User: The target is a secreted protein, or possibly one domain of it. Where does my antibody Fv sit on it?

Target: MAFQTEFEFTLPKGYVDGEGNLHRQGIMRLATAADEVLPLKDPRVQQNPAYLTVILLSRVMVKLGSLPEVNPRIVEGLFVSDLSYLQEFYRQINDGGAAQVKAVCPRCEHAFTMELAPGE

Starting design: VH: QVQLVQSGAEVKKPGSSVKVSCKASGYTFLRHFMSWVRQAPGQGLEWIGGIIPLVGKPNYNAKFQGRVTITVDKSTTTAYMELSSLRSEDTAVYFCARGGYGIFFLYLAVWGQGTTVTVSS VL: DIQMTQSPSSLSASVGDRVTITCKASQSIINYLAWYQQKPGKAPKFLIYAASRLESGVPDRFSGSGSGTDFTLTISSLQPEDFATYFCQQYRFLPWTFGQGTKLEIK

Predicted structure:
């Protein structure tokens, strides 16, 4: 049975690029341990942990409209309502998966959130 | 179920130190921001500092710089806050509080029960 | 440090009333704003993050709005268990700072 790791979303308002194109449809993937660890190396996160939101969202948004990539500058350019939506979306897809992993395997590193957790 | 259980009430003399513990359970300790917040009698809330246990480097409110030390013990999933050179105005309830899901959400989602510290001669 | 100013400092209301509490930041915090409820002798209880997102289990009579510097907590129909002190908190810039609190009392 296939495990879903990518989730489609629609931004409430959408991102307007430099050419005036509107990008509303996107895909967010599940976060991994690397997604939580690697952003800690960014000097802006070290100066202020709140920048984690920008870095982490830019890593897990694999698609937004027809943009060639989603990077921190794109995330910084989101309307506030879209940022709020994405924060909650991230929480919903990862907290549900993370809560399930936590109930089964609170404490080991395994590659995968829906894997049957070792009895720890 | 996520729990933060703090050490018991303390009565201290001016000039001494206090170390409050916060035992965490029910979640991945290393990957959540842990803060310390105090509340003097009849007063509002004041953030003392915090730490991401995985990183191990605390952030302090400048008001407490030089008097506060925040540490963690990863093996016991316990956070500590030590406040030195105590004064009567340090009398307060001290809370530990954990951030939201992962290190991503830095608001204070889960709170310990509080530890009353009384500083009197 | 970012100052968080709540209004009013205290408020008397009756069960069933609509209550509005405001919180103003001394500079923009985007949506990095949380709300807490605290009853006497208890730890604060987390209600809202990102200015408007309700924590699981929080009754839907609570709502938050605003962005930038001006934020509002609304209780649409006050219940007996809602009489408490409410705090806003910014988490955009260290140190985290709280509003002074709004005490909501029964009329």
């Amino acid at each position: 049975m296939a495990f879903q790791t990518e989730f489609e979303f629609t931004l409430p308002k959408g991102y307007v690029d430099g050419e005036g194109n509107l990008h509303r449809q996107g895909i967010m993937r599940l976060a991994t341990a690397a997604d939580e660890v690697l952003p800690l190396k960014d000097p802006r996160v070290q100066q202020n942990p709140a920048y984690l939101t920008v870095i982490l969202l830019s890593r897990v948004m694999v698609k937004l409209g027809s943009l060639p990539e989603v990077n921190p500058r794109i995330v910084e350019g989101l309307f506030v309502s879209d940022l709020s939506y994405l924060q909650e979306f991230y929480r919903q897809i990862n907290d549900g998966g993370a809560a399930q992993v936590k109930a089964v395997c609170p404490r080991c590193e395994h590659a995968f959130t829906m894997e049957l957790a070792p009895g720890e | 179920q996520v729990q933060l259980v703090q050490s018991g009430a303390e009565v201290k003399k001016p000039g001494s130190s206090v170390k409050v513990s916060c035992k965490a359970s029910g979640y991945t300790f290393l990957r959540h921001f842990m803060s310390w917040v105090r509340q003097a009698p009849g007063q509002g809330l004041e953030w003392i500092g915090g730490i991401i246990p995985l990183v191990g480097k605390p952030n302090y409110n400048a008001k407490f710089q030089g008097r506060v030390t925040i540490t963690v013990d990863k093996s016991t999933t316990t956070a500590y806050m030590e406040l030195s050179s105590l004064r009567s105005e340090d009398t307060a309830v001290y809370f530990c509080a954990r951030g939201g899901y992962g290190i991503f959400f830095l608001y204070l989602a889960v709170w310990g029960q509080g530890t009353t510290v009384t500083v009197s001669s | 440090d970012i100052q968080m100013t709540q209004s009013p400092s205290s408020l008397s209301a009756s069960v069933g009333d609509r209550v509005t509490i405001t919180c103003k930041a001394s500079q923009s915090i985007i949506n990095y704003l949380a709300w807490y409820q605290q009853k006497p002798g208890k730890a604060p209880k987390f209600l809202i993050y990102a200015a408007s997102r309700l924590e699981s289990g929080v009754p839907d009579r609570f709502s938050g709005s605003g962005s930038g510097t001006d934020f509002t907590l609304t209780i649409s129909s006050l219940q007996p268990e809602d009489f408490a002190t409410y705090f806003c908190q910014q988490y955009r810039f260290l140190p985290w700072t709280f509003g002074q609190g709004t005490k909501l009392e029964i009329k």

Expert: On a mostly helical surface, where hydrophobic residues such as Leu40, Pro49 and Leu56 lie alongside charged Glu36, Glu88 and Arg91. Structures and outcomes here are all computed, with no experimental support. Numbering is sequential along each chain.

User: Does heavy-chain Ile103Leu + light-chain Trp96Phe make a weaker binder?

Expert: A stronger one is predicted, so both mutations carry forward. Heavy-chain 103 leaves target Leu40 and Leu52 but adds a backbone hydrogen bond to Glu36. Light-chain 96, which only grazed target Asn48, now rests against Pro49. Its smaller ring may fit better, though either mutation could be responsible.

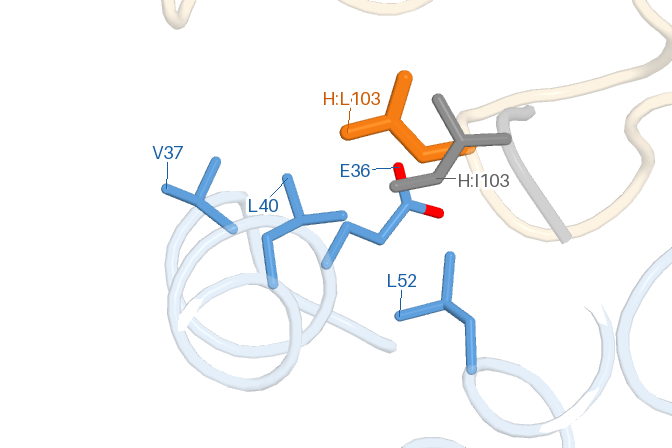
Heavy-chain Ile103Leu, with the old side chain gray, the new one orange, and target Glu36, Leu40 and Leu52 blue. Throughout, dashed lines are the polar contacts of just the one model drawn; the text goes by what most predictions agree on, which may be fewer bonds.

User: Is heavy-chain Asn59Thr + light-chain Leu54Lys + Leu94Ile bad news?

Expert: Yes, predicted binding suffers, so they are dropped. Heavy-chain Thr59 only brushes target Gln46, light-chain 54 stays off the interface, and light-chain 94 still meets target Pro49. Backbone hydrogen bonds lost elsewhere, to target Glu36 and Ala50, may explain the decline.

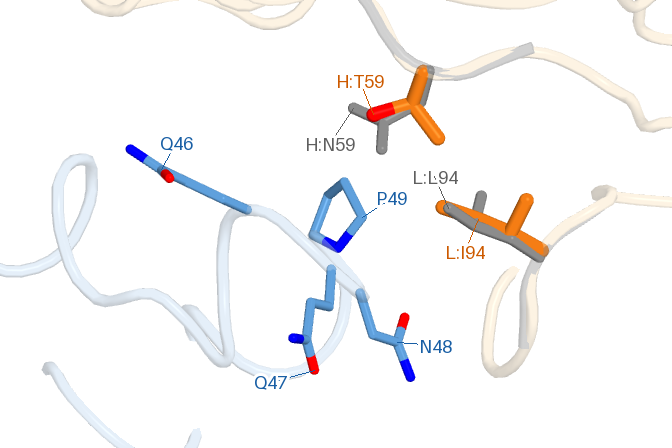
Light-chain Leu94Ile and heavy-chain Asn59Thr near target Gln46 and Pro49, with the old binder overlaid on the new pose.

User: What follows from heavy-chain Tyr101Arg + Phe105Trp + light-chain Arg92Trp?

Expert: Modelled binding weakens, and the set is discarded. Heavy-chain 101 trades target Asn94 for a salt bridge to Asp95, while heavy-chain 105 keeps its partners. Light-chain 92 and Tyr32 both lose hydrogen bonds to the target's Ala50 backbone, perhaps outweighing the new charge pair.

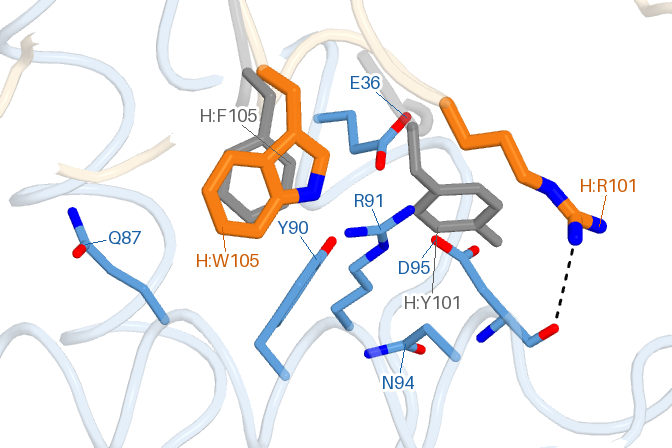
Heavy-chain Tyr101Arg + Phe105Trp with target Gln87, Arg91, Asn94 and Asp95.

User: Suppose heavy-chain Phe33Tyr + Val55Thr + Tyr101Arg were present. Would the binder be poorer?

Expert: No, it is predicted to be better, and becomes the best design so far. The pose shifts. Heavy-chain 33, previously without a steady partner, meets target Pro49, and heavy-chain 55 goes from grazing target Val37 and Leu40 to lying against Lys41. Heavy-chain Arg101 forms salt bridges with target Glu36 and Asp95, which tyrosine cannot do. The same arginine was in the previous, losing round, so its value may depend on its companions.

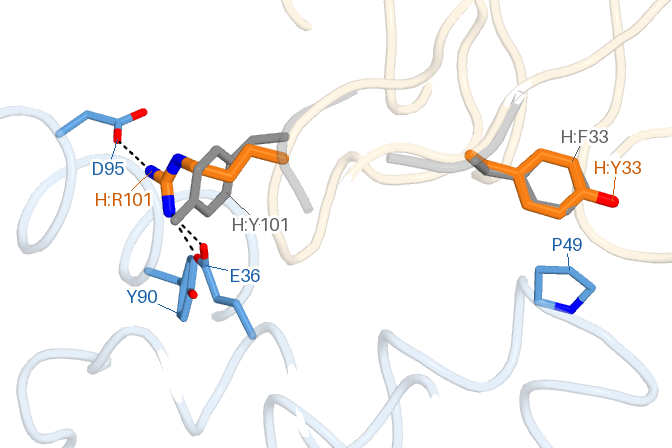
Heavy-chain Tyr101Arg + Phe33Tyr with target Glu36, Pro49 and Asp95, the old binder overlaid on the new pose.

User: How does heavy-chain Ile52Gln + Leu54Asp alter recognition?

Expert: Predicted recognition worsens sharply, so neither stays. Heavy-chain 52 still touches target Leu40, but heavy-chain 54 loses its close fit against target Leu40 and Lys41. Polar and charged groups probably make poor covers for that leucine.

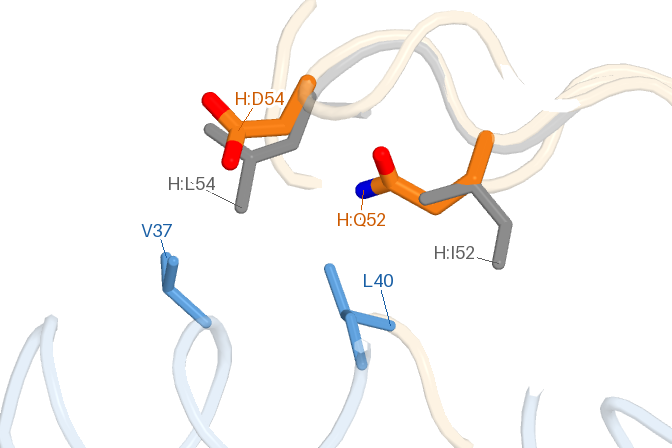
Heavy-chain Ile52Gln + Leu54Asp beside target Val37 and Leu40, the old binder overlaid on the new pose.

User: Would heavy-chain Thr55Val + Phe105Met count as affinity maturation?

Expert: No, computed affinity erodes, and both are dropped. Heavy-chain 55 moves from target Lys41 to Leu40. Heavy-chain Phe105 by now covers target Leu40, Pro49 and Leu52, and methionine misses the proline. Aromatic rings stack well on proline, which may be part of the loss.

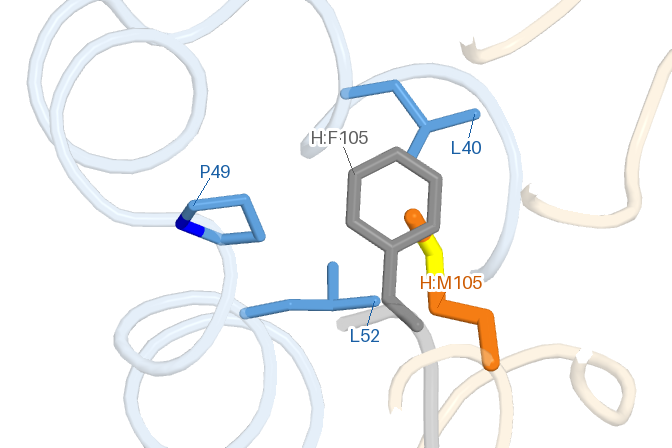
Heavy-chain Phe105Met with target Leu40, Pro49 and Leu52.

User: I wonder whether heavy-chain Leu106Val + light-chain Arg53Leu weakens binding.

Expert: It is predicted to strengthen it, and both are kept. Heavy-chain 106 stays on target Pro49 and Ala50, while light-chain 53 still touches target Glu88 but gives up the salt bridge. Elsewhere, heavy-chain Leu103 gains a backbone hydrogen bond to target Thr53. The smaller valine may let its loop settle closer.

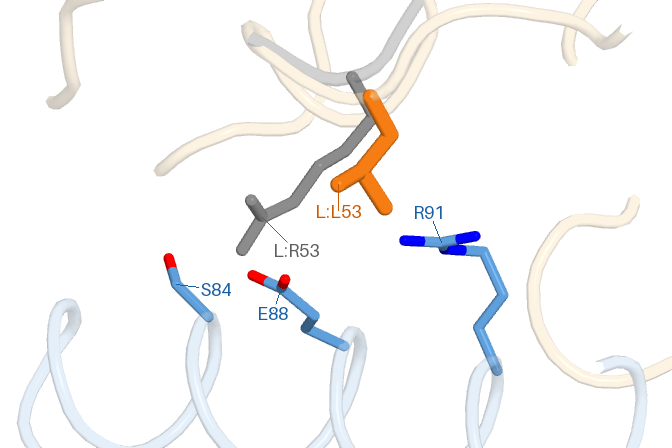
Light-chain Arg53Leu with target Ser84, Glu88 and Arg91.

User: Does light-chain Ile30Leu + Tyr32Phe + Leu94Val spell trouble?

Expert: No, predicted binding rises, making this the best design so far. Light-chain 30 extends from target Val80 to Leu83 as well, and light-chain 32 adds target Thr53 to Ala50. Light-chain 94 loosens from target Asn48 and Pro49, so the broader nonpolar coverage plausibly outweighs that retreat.

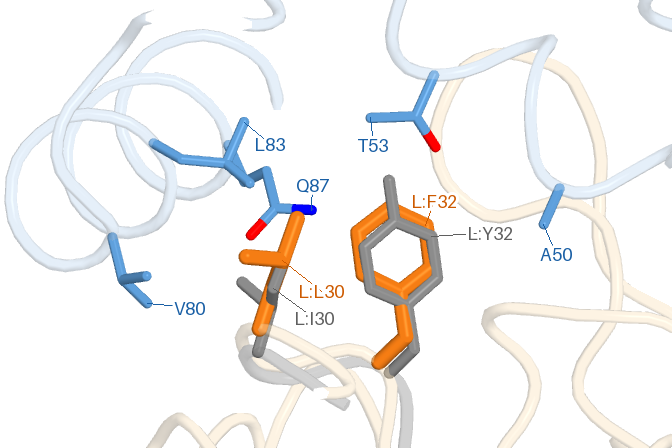
Light-chain Ile30Leu + Tyr32Phe with target Ala50, Thr53, Val80 and Leu83.

User: What consequence does heavy-chain Arg31Leu + Leu54Ile + light-chain Phe93Arg have?

Expert: Binding is expected to weaken, so none is retained. Heavy-chain 31 and light-chain 93 remain marginal, while heavy-chain 54 slackens against target Leu40. The pose shifts, and lost contacts with target Lys41, Val45 and Gln47 may account for the setback.

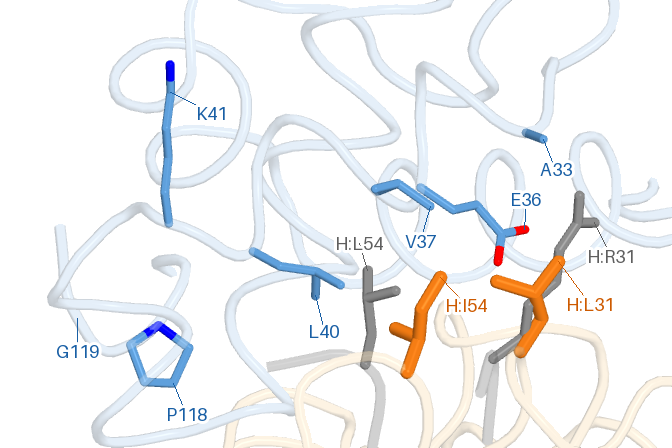
Heavy-chain Arg31Leu + Leu54Ile near target Glu36, Val37, Leu40 and Lys41.

User: With heavy-chain Leu108Met + light-chain Phe93Asn, would it be a poorer binder?

Expert: Yes, a far poorer one by prediction, and both are discarded. Light-chain 93 turns a glancing contact with target Asn48 into a hydrogen bond, and heavy-chain 108 has no steady contact either way. However, the pose again shifts off target Lys41, Val45 and Gln47, probably costing more than the bond earns.

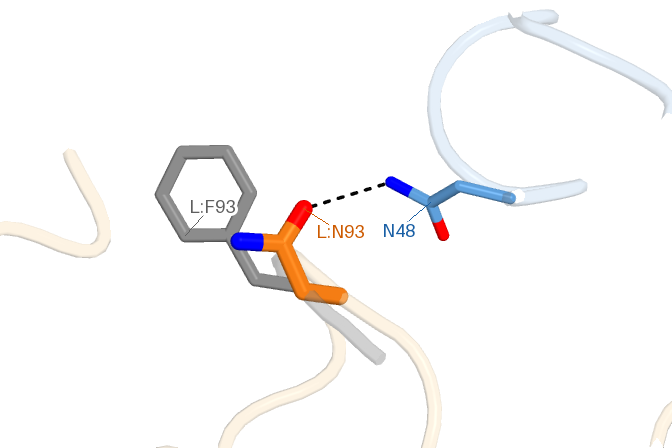
Light-chain Phe93Asn beside target Asn48.

User: How does recognition respond to heavy-chain Leu30Ser + Phe104Leu + light-chain Phe96Tyr?

Expert: Modelled recognition is about the same, so the best design so far stands. Heavy-chain 30 remains peripheral, and heavy-chain 104 lets go of target Gln87 and Arg91. Light-chain 96, now bearing a hydroxyl, exchanges target Pro49 for hydrogen bonds to Asn48 and the Ala50 backbone. Gains and losses may cancel.

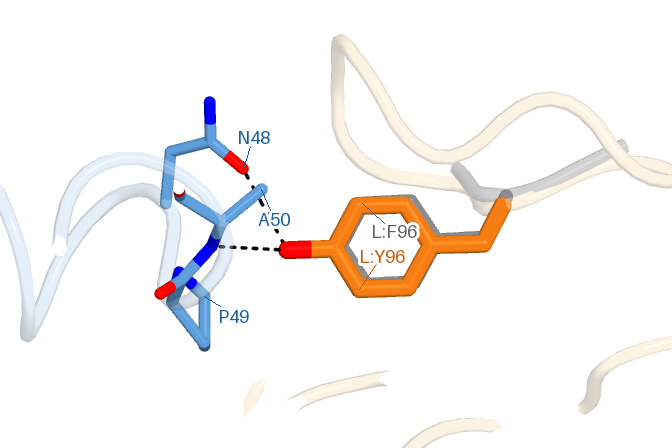
Light-chain Phe96Tyr with target Asn48, Pro49 and Ala50.

User: Does heavy-chain Phe104Lys + light-chain Ile29Val + Arg92Tyr mature affinity?

Expert: No, predicted affinity falls, and the set is dropped. Light-chain 29 stays off the target, and light-chain 92 keeps its backbone bond to target Asn48. Heavy-chain 104 again loses target Gln87 and Arg91, but now neighbouring Leu103 also loses its bond to target Thr53 and its contact with Leu56, which may make the difference.

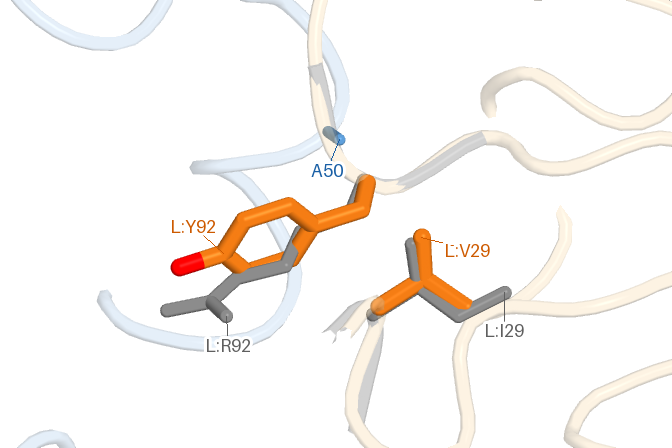
Light-chain Ile29Val + Arg92Tyr with target Ala50.

User: Is binding weaker with heavy-chain Thr55Ser + light-chain Phe32Met + Tyr49Ile?

Expert: Yes, it is computed to be weaker, so none carries forward. Heavy-chain 55 leaves target Lys41, light-chain 32 now merely skims target Ala50 and Thr53, and light-chain 49 remains marginal at target Arg91. Threonine's methyl and phenylalanine's ring likely supply packing that their replacements lack.

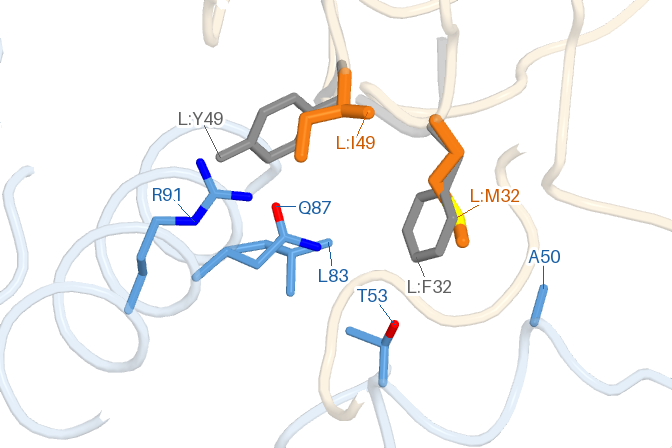
Light-chain Phe32Met + Tyr49Ile with target Ala50, Thr53 and Arg91.

User: Is heavy-chain Leu103Val + light-chain Ala50His bad for binding?

Expert: Yes, predicted binding declines, and neither is kept. Light-chain 50 advances from grazing target Gln87 to hydrogen bonding with it. Heavy-chain 103 still sits among target Thr53, Leu56, Leu57, Gln87 and Tyr90 but loses its backbone bond to Thr53. The shorter valine may seat less well in this largely hydrophobic pocket.

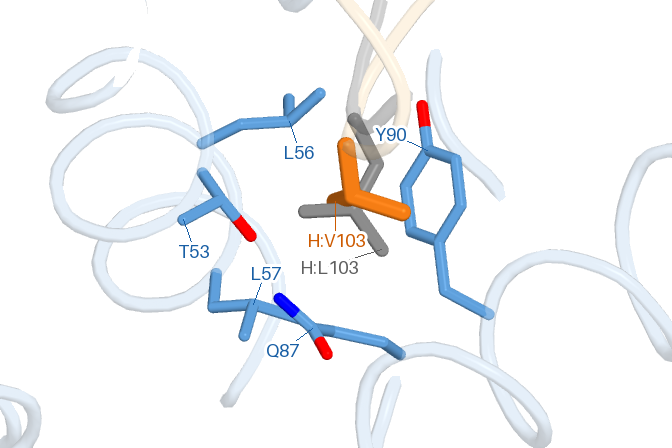
Heavy-chain Leu103Val among target Thr53, Leu56, Leu57, Gln87 and Tyr90.

User: What does heavy-chain Leu54Ile + Asn59His do?

Expert: Modelled binding becomes weaker, so both are set aside. Heavy-chain 54 still meets target Leu40. Heavy-chain Asn59 bonds to the target backbone at Gln46 and Gln47, whereas histidine manages only Gln46. An amide, able to both donate and accept, may match that stretch better.

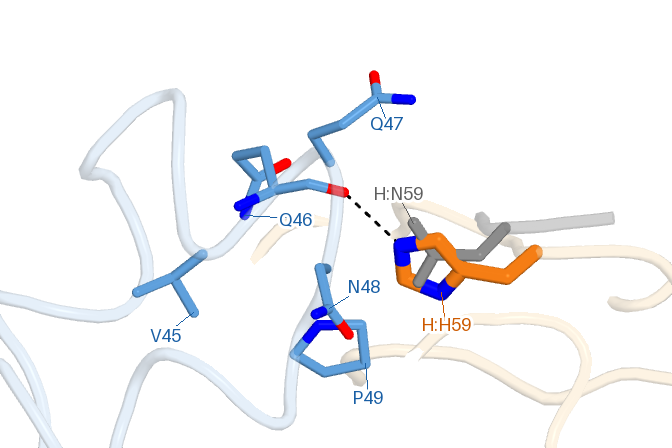
Heavy-chain Asn59His with target Gln46, Gln47 and Pro49.

User: Suppose it carried heavy-chain Leu103Tyr + light-chain Asn31Met. Would it bind less well?

Expert: Yes, far less well in the prediction, and both are rejected. The pose shifts, with heavy-chain 103 leaving its pocket for target Leu40 and Leu52, perhaps because tyrosine is too bulky. Light-chain 31 swaps hydrogen bonds to target Ser84 and Gln87 for packing against Val80, Leu83 and Gln87.

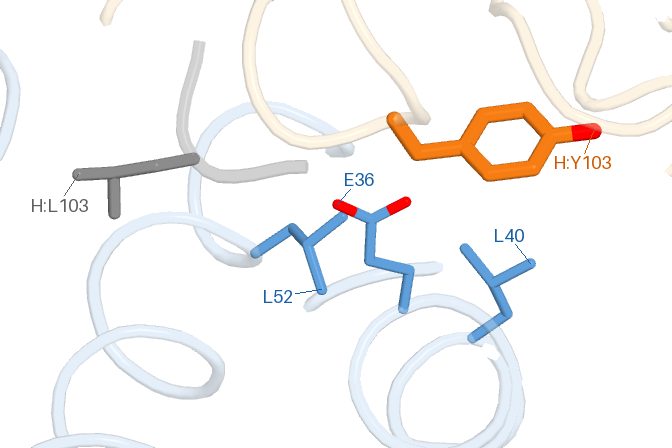
Heavy-chain Leu103Tyr near target Glu36, Leu40 and Leu52, the old binder overlaid on the new pose.

User: Which design is best overall?

Expert: The one from round eight, predicted to bind far better than the start, with a confidently modelled interface. It carries heavy-chain Phe33Tyr + Val55Thr + Tyr101Arg + Ile103Leu + Leu106Val and light-chain Ile30Leu + Tyr32Phe + Arg53Leu + Leu94Val + Trp96Phe.

Final design: VH: QVQLVQSGAEVKKPGSSVKVSCKASGYTFLRHYMSWVRQAPGQGLEWIGGIIPLTGKPNYNAKFQGRVTITVDKSTTTAYMELSSLRSEDTAVYFCARGGRGLFFVYLAVWGQGTTVTVSS VL: DIQMTQSPSSLSASVGDRVTITCKASQSILNFLAWYQQKPGKAPKFLIYAASLLESGVPDRFSGSGSGTDFTLTISSLQPEDFATYFCQQYRFVPFTFGQGTKLEIK

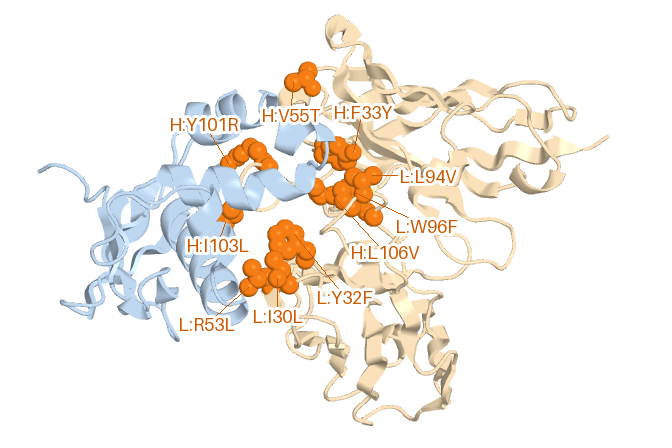
The final complex, with the target pale blue, the binder pale orange and the mutated side chains as orange spheres.

User: So what does this target want from a binder?

Expert: The mutations came in groups, so individual preferences are inferred. The predictions favor leucine at heavy-chain 103, in the pocket around target Leu56, Leu57 and Tyr90. They favor aromatic rings around target Pro49, from heavy-chain Tyr33 and Phe105 and light-chain Phe96. Nonpolar side chains also suit target Leu40, covered by heavy-chain Ile52 and Leu54, and target Val80, Leu83 and Ala50, covered by light-chain Leu30 and Phe32.

Around that packing, they favor heavy-chain Arg101 opposite target Glu36, heavy-chain Thr55 against target Lys41, and hydrogen-bonding asparagines at heavy-chain 59 and light-chain 31. They argue against polar replacements over target Leu40, valine or tyrosine in the pocket, methionine in place of contacting rings, and new hydrogen bonds that come at the expense of established contacts.